Mutating a minibinder against an ABM domain-containing protein

The starting design is a 94-residue minibinder that lays its second and third helices against a helical stretch and the following strand of its target, an ABM domain-containing protein from Simonsiella muelleri.

Target: MIGAVSDCSVPLENQAEFEKLMSDFIRYTRRQPGCIYYDFGRVAGNSTQYIVVQKWATEADLENYLADPEFRLKVMKIIKLAKDLLAVETFNLLI

Starting design: MAEEYTERLERLMEELVEIGEELVEVKREDPDLPYSSYRDLAIRYIDVAEELLELALEGLRKAGGESKEKFREYYEAEAALFKRFLRFMFRRRR

This is the structural model for those sequences.
Amino acid sequence: MIGAVSDCSVPLENQAEFEKLMSDFIRYTRRQPGCIYYDFGRVAGNSTQYIVVQKWATEADLENYLADPEFRLKVMKIIKLAKDLLAVETFNLLI
Amino acid sequence: MAEEYTERLERLMEELVEIGEELVEVKREDPDLPYSSYRDLAIRYIDVAEELLELALEGLRKAGGESKEKFREYYEAEAALFKRFLRFMFRRRR
């Protein structure tokens, strides 16, 4: 199993649109083969920072999704709303 | 009509590669440079990638025979480049 954590900052004026696009993106993503978990939230005490947490059955499932044109088109719109893109960590789940 | 799409795809692919090389060079010169410092260049990359992907998908829908394979090549190339772009943008730790 593969876990992933990423975060970004989104200026206040873009947050309503960001959350709308992210909600649509997450509904699409949760239906994809091998997606076990996908959600996002605003960081408590930091009004502009968001965290995304995801879990995939296999590395191949995640790789196939990254190649999906619908994923790419949706992500392209979302990234443009961010002020900063901070970190992505991917890891093997040991248990 | 398919040839016209192919010529535009070729120009977009060239531009995408050029912007990608600029992005790599910016971070090579200063690996700690914050995204906000190259955000405009990254957005330009995304705009070109979006147009390239949309044209490749349209070509795949409409083309037959040998032309369809050419559009598939652009579609697959953009997918690979976009994956590298995401890895580049999000500063992976080892």
């Amino acid at each position: 199993m593969i876990g992933a954590v990423s975060d970004c900052s989104v200026p206040l004026e873009n947050q309503a649109e960001f959350e709308k696009l992210m909600s649509d993106f997450i509904r699409y993503t949760r239906r994809q083969p091998g997606c076990i978990y996908y959600d996002f939230g605003r960081v408590a005490g930091n009004s502009t920072q968001y965290i995304v947490v995801q879990k995939w059955a296999t590395e191949a499932d995640l790789e196939n999704y990254l190649a999906d044109p619908e994923f790419r088109l949706k992500v392209m719109k979302i990234i443009k709303l961010a002020k900063d893109l901070l970190a992505v960590e991917t890891f093997n789940l040991l248990i | 009509m398919a040839e016209e799409y192919t010529e535009r795809l070729e120009r977009l692919m060239e531009e995408l590669v050029e912007i990608g090389e600029e992005l790599v060079e910016v971070k090579r010169e200063d690996p700690d440079l914050p995204y906000s410092s190259y955000r405009d260049l990254a957005i330009r990359y995304i705009d070109v990638a979006e147009e390239l992907l949309e044209l490749a998908l349209e070509g795949l829908r409409k083309a037959g025979g040998e032309s369809k394979e050419k559009f598939r090549e652009y579609y697959e190339a953009e997918a690979a480049l976009f994956k590298r772009f995401l890895r580049f943008m999000f500063r992976r730790r080892r």

Binder I46, L53, F82 and L86 form a nonpolar face against the target's helical stretch, flanked by salt bridges, while binder Y35 and F90 meet the strand. Every structure and outcome here is computed, and none is measured. Each round mutates the parent, the best design so far.

Round 1. What follows from E to R at position 29 in helix 1 and R to P at position 91 in the tail? Result: The design ranks about level with the parent and is set aside. Position 29 makes no lasting contact either way. Proline only grazes target A87 and V88, much as arginine grazed V88.

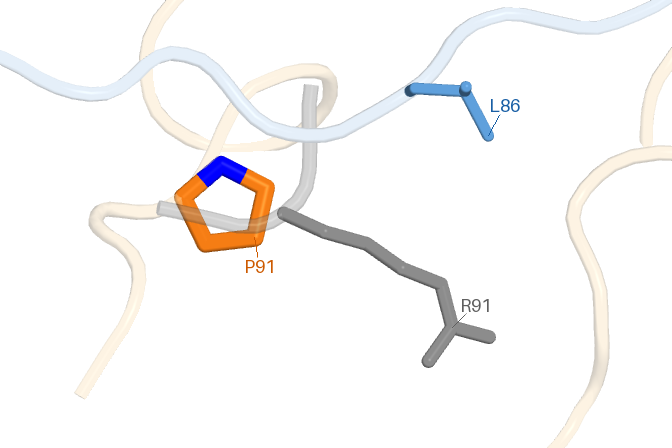
R to P at position 91 near target L86, with the old side chain gray, the new one orange and target residues blue. In every panel, a dashed line is a polar contact in that particular model; the text counts only contacts that most of the models share.

Round 2. What about L to F at position 57 in helix 2 and E to A at position 78 in helix 3? Result: The design ranks far lower and is dropped. In the parent, L57 rests on target P69 and E78 pairs with target R72. The mutant has no reliable docked structure, so crowding by the ring and loss of the charge are only possible causes.

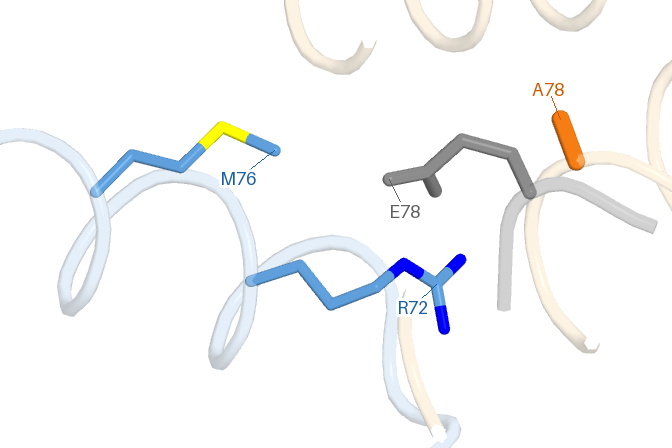
E to A at position 78, with target R72 and M76.

Round 3. How do D to S at position 47, E to Q at position 54 and F to Y at position 82 fare? Result: This is a far poorer predicted binder, and the parent stays. On helix 2, D47 pairs with target K80 and E54 touches target L73; on helix 3, F82 lies against target R72, V75 and M76. Removing two charges and adding a hydroxyl leaves no dependable placement, and the blame cannot be divided.

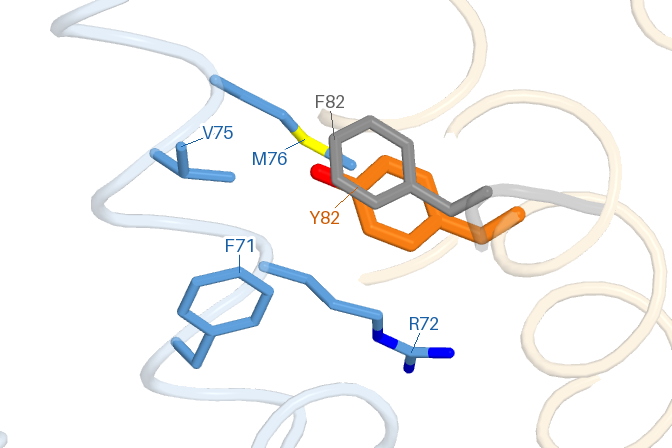
F to Y at position 82, with target F71, R72, V75 and M76.

Round 4. What if F to Y at position 82 comes with M to I at position 89, also in helix 3? Result: The pair is expected to hurt and is discarded. Y82 keeps the same neighbours, I89 settles against target I79 and L85 where methionine only brushed L85, and binder S36 gains contact with target D84. These contacts do not explain the loss, though a hydroxyl in largely nonpolar surroundings may be costly.

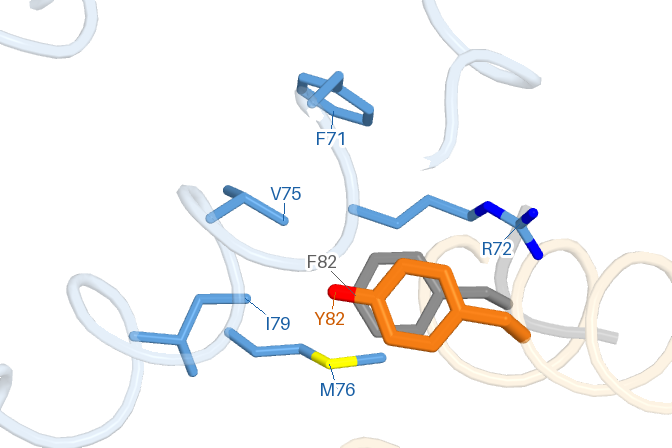
F to Y at position 82, with target F71, R72, V75, M76 and I79.

Round 5. Does R to K at position 93 in the tail matter? Result: The ranking hardly moves, so the parent remains. The charge is preserved, while a faint touch on target E89 disappears, as does binder S36's backbone hydrogen bond to target D84.

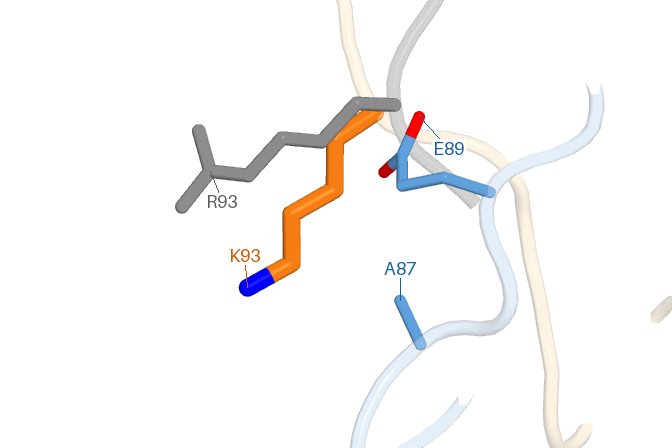
R to K at position 93, with target A87 and E89.

Round 6. What comes of Y to F at position 35, A to G at position 79 and R to P at position 92? Result: Predicted binding is about the same, and none is kept. On helix 2, F35 retains tyrosine's contacts with target K83, D84 and L85 and adds a backbone hydrogen bond to D84. Positions 79 (helix 3) and 92 (tail) remain marginal, while binder Y75 gains contact with target R72.

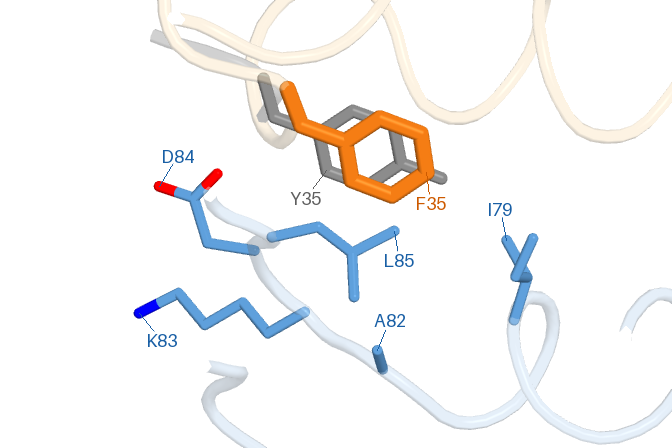
Y to F at position 35, with target K83, D84 and L85.

Round 7. What about P to R at position 34, just before helix 2, with Y to F at position 35 and R to K at position 93? Result: The design ranks higher and becomes the parent. Proline scarcely reached target D84, whereas arginine forms a salt bridge with it. F35 adds target I79 and the backbone bond to D84, and K93 stays peripheral. Since the other two mutations appeared in neutral rounds, the new charge pair is the likeliest cause, though it is not isolated.

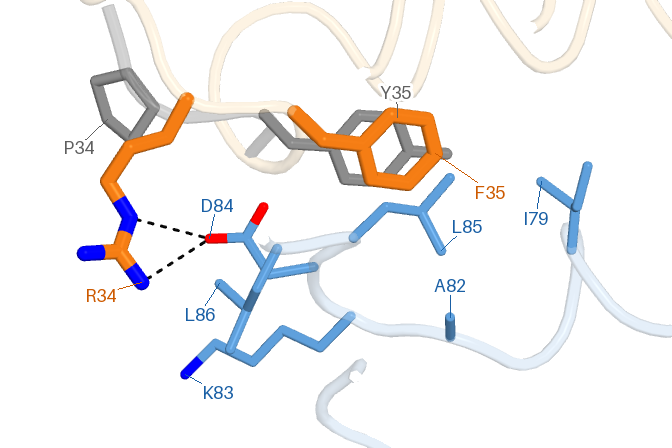
Y to F at position 35 and P to R at position 34, with target I79, K83, D84 and L85.

Round 8. What does Y to V at position 75 in helix 3 do? Result: It gives a better predicted binder and is carried forward. The ring's contact with target P69 goes, but V75 makes a backbone hydrogen bond to target R72, and binder A79 now presses against that arginine. The smaller side chain may let the helix sit closer.

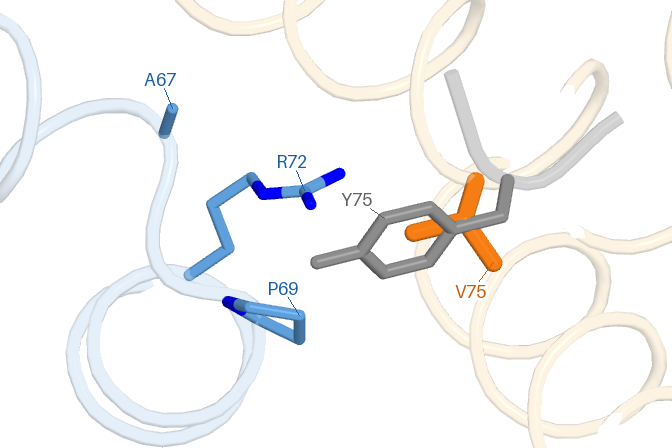
Y to V at position 75, with target A67, P69 and R72.

Round 9. How do E to S at position 78 and F to I at position 90, in the tail, compare? Result: They rank about even with the parent, which stays. Serine replaces the salt bridge to target R72 with hydrogen bonds. Isoleucine loses target L85 but keeps V88 and bonds to its backbone, while binder K83 reaches target L66. These exchanges may roughly balance.

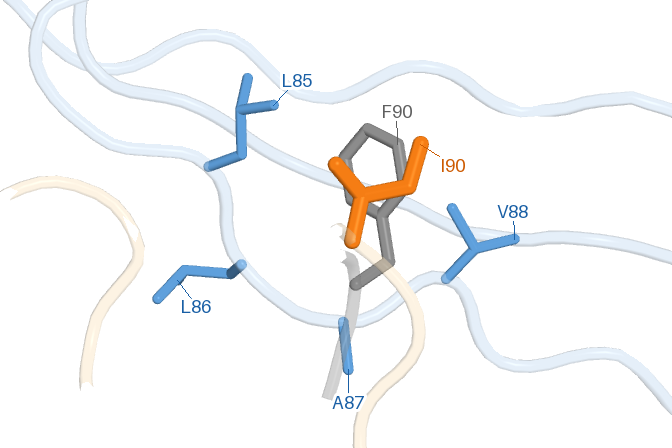
F to I at position 90, with target L85 and V88.

Round 10. What follows from R to Y at position 39, E to I at position 50 and E to W at position 78? Result: The design ranks far lower and is abandoned. On helix 2, the parent's R39 bonds to the backbone of target K80 and A82, and E50 pairs with target K77 and K80; E78 pairs with target R72. Uncharged replacements cannot form those salt bridges, which may be why no trustworthy complex emerges.

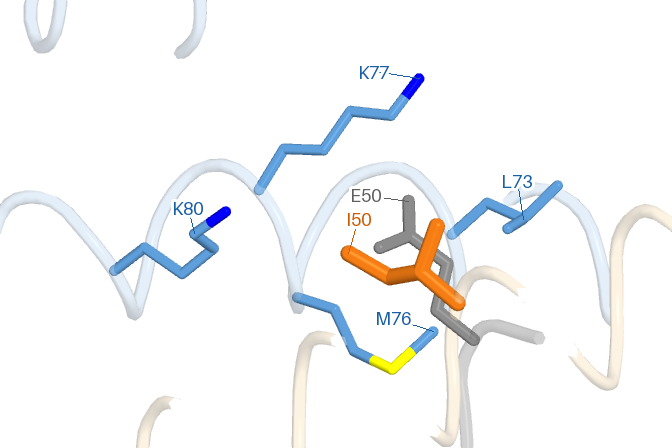
E to I at position 50, with target M76, K77 and K80.

Round 11. What about A to V at position 49 in helix 2, A to Q at position 79 and K to V at position 93? Result: The set is expected to hurt and is not kept. V49 still meets target M76, Q79 adds target A67 to R72, and V93 finds target V88. However, binder L53 and V75 lose their links to target R72, and S36 loses a hydrogen bond to target D84. Extra bulk may displace the helices.

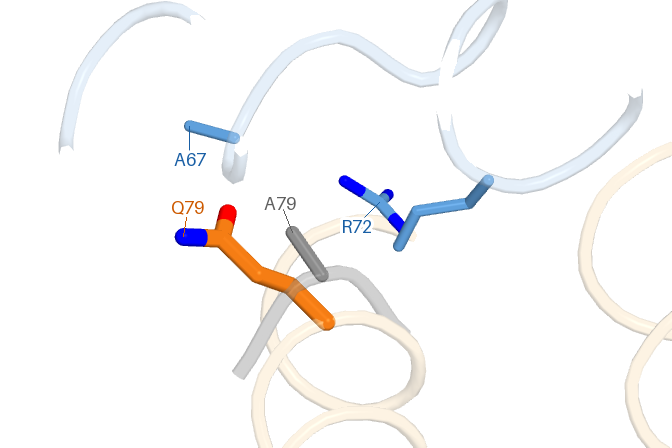
A to Q at position 79, with target A67 and R72.

Round 12. What does A to G at position 79 do alone? Result: The rank is essentially unchanged, and alanine stays. Without the methyl group, contact with target R72 becomes faint, suggesting that this packing contributes little.

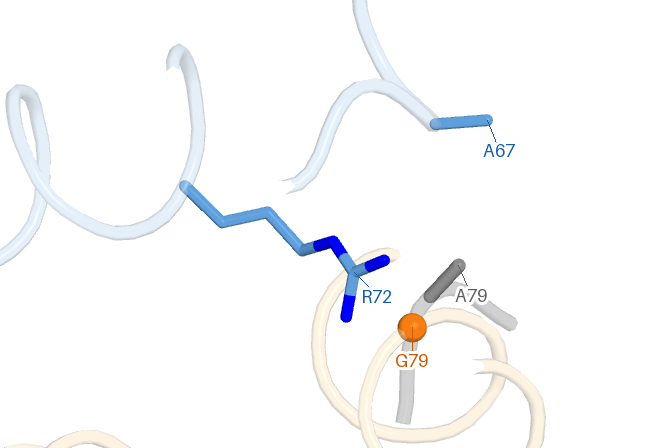
A to G at position 79, with target A67 and R72.

Round 13. Does L to I at position 55 in helix 2 matter? Result: The design roughly ties with the parent and is set aside. Neither isomer engages the target. Elsewhere, binder R92 gains a hydrogen bond to target T90, and binder E54 eases off target L73.

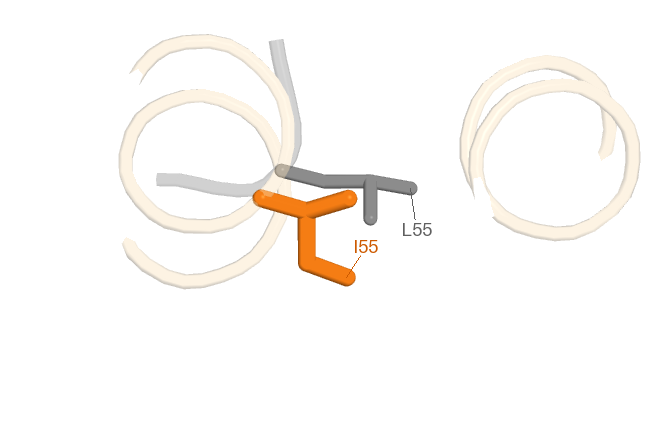
L to I at position 55, with no target residue close enough to draw.

Round 14. How does M to I at position 89 fare with R to P at position 91? Result: The pair is expected to help and gives the new parent. Neither old residue held a stable contact. Now I89 nestles against target I79 and L85, while P91 rests on target L86 and makes a backbone hydrogen bond with target V88. Proline may steady the tail along the strand. Neither mutation won in its earlier pairing, so neither earns sole credit.

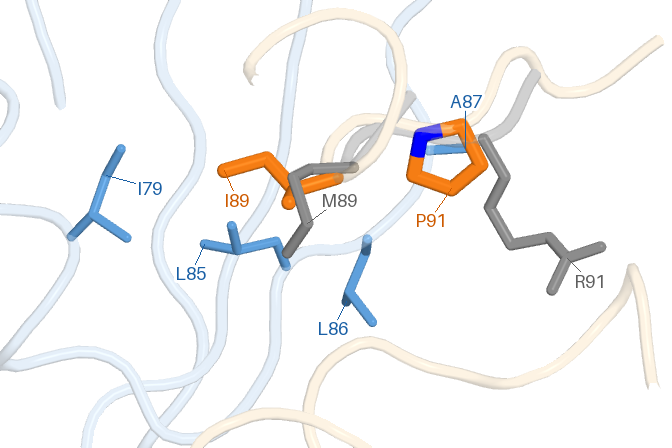
R to P at position 91 and M to I at position 89, with target I79, L85, L86 and A87.

Round 15. What comes of E to R at position 73 and K to P at position 83, both in helix 3? Result: The design is a poorer predicted binder, and the parent stands. Position 73 stays clear of the target. Proline gives up lysine's salt bridge to target E63 and contact with target L66, and may distort the helix, making it the likelier cause despite a new salt bridge between binder E54 and target K77.

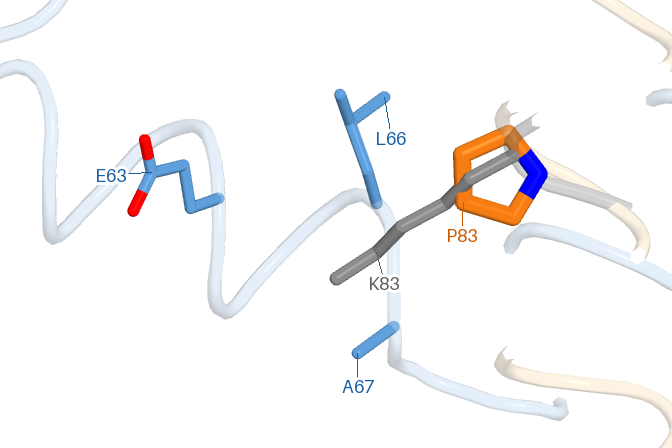
K to P at position 83, with target E63, L66 and A67.

Round 16. What about R to K at position 39, L to A at position 53 and E to Q at position 54, all in helix 2? Result: The design ranks lower and is dropped. K39 preserves the backbone bonds to target K80 and A82, and Q54 leans more on target L73. Alanine, however, only skims L73, where leucine covered target P69, R72 and L73. That lost packing plausibly contributes, as may binder V75's lost bond to target R72.

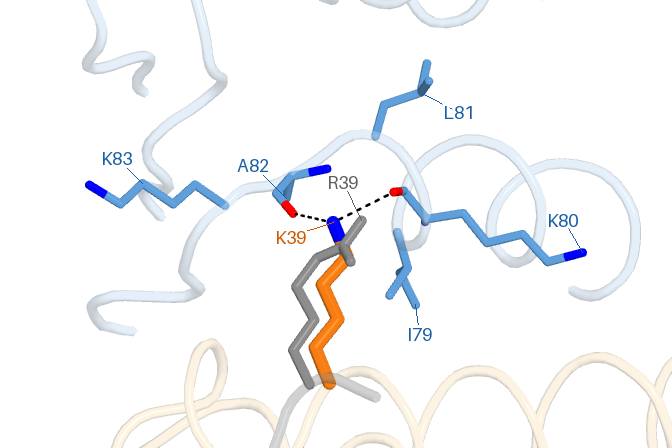
R to K at position 39, with target K80, A82 and K83.

The best design comes from round 14 and carries the mutations of rounds 7, 8 and 14. It ranks far higher than the start, and its interface is predicted with confidence.

Final design: MAEEYTERLERLMEELVEIGEELVEVKREDPDLRFSSYRDLAIRYIDVAEELLELALEGLRKAGGESKEKFREYVEAEAALFKRFLRFIFPRKR

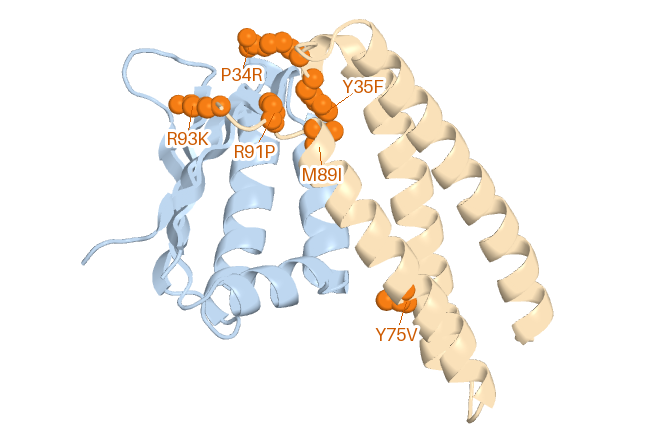
The whole final complex, with the target pale blue, the binder pale orange and side chains that differ from the start as orange spheres.

For this target, the predictions favor a nonpolar core of binder I46, L53, F82 and L86 over the helical stretch from target P69 to I79. Around it they favor complementary charges: binder D47 and E50 facing target lysines, binder K83 facing target E63, and R34 facing target D84. Binder R39 bonds to the target backbone, while glutamate or perhaps serine at 78 serves target R72. Along the strand they favor nonpolar F35, I89, F90 and P91, and at position 75 valine over tyrosine. They disfavor stripping several interface charges at once, tyrosine at 82, proline at 83, alanine at 53 and added bulk at 49 and 79, although each of these warnings rests on combined mutations.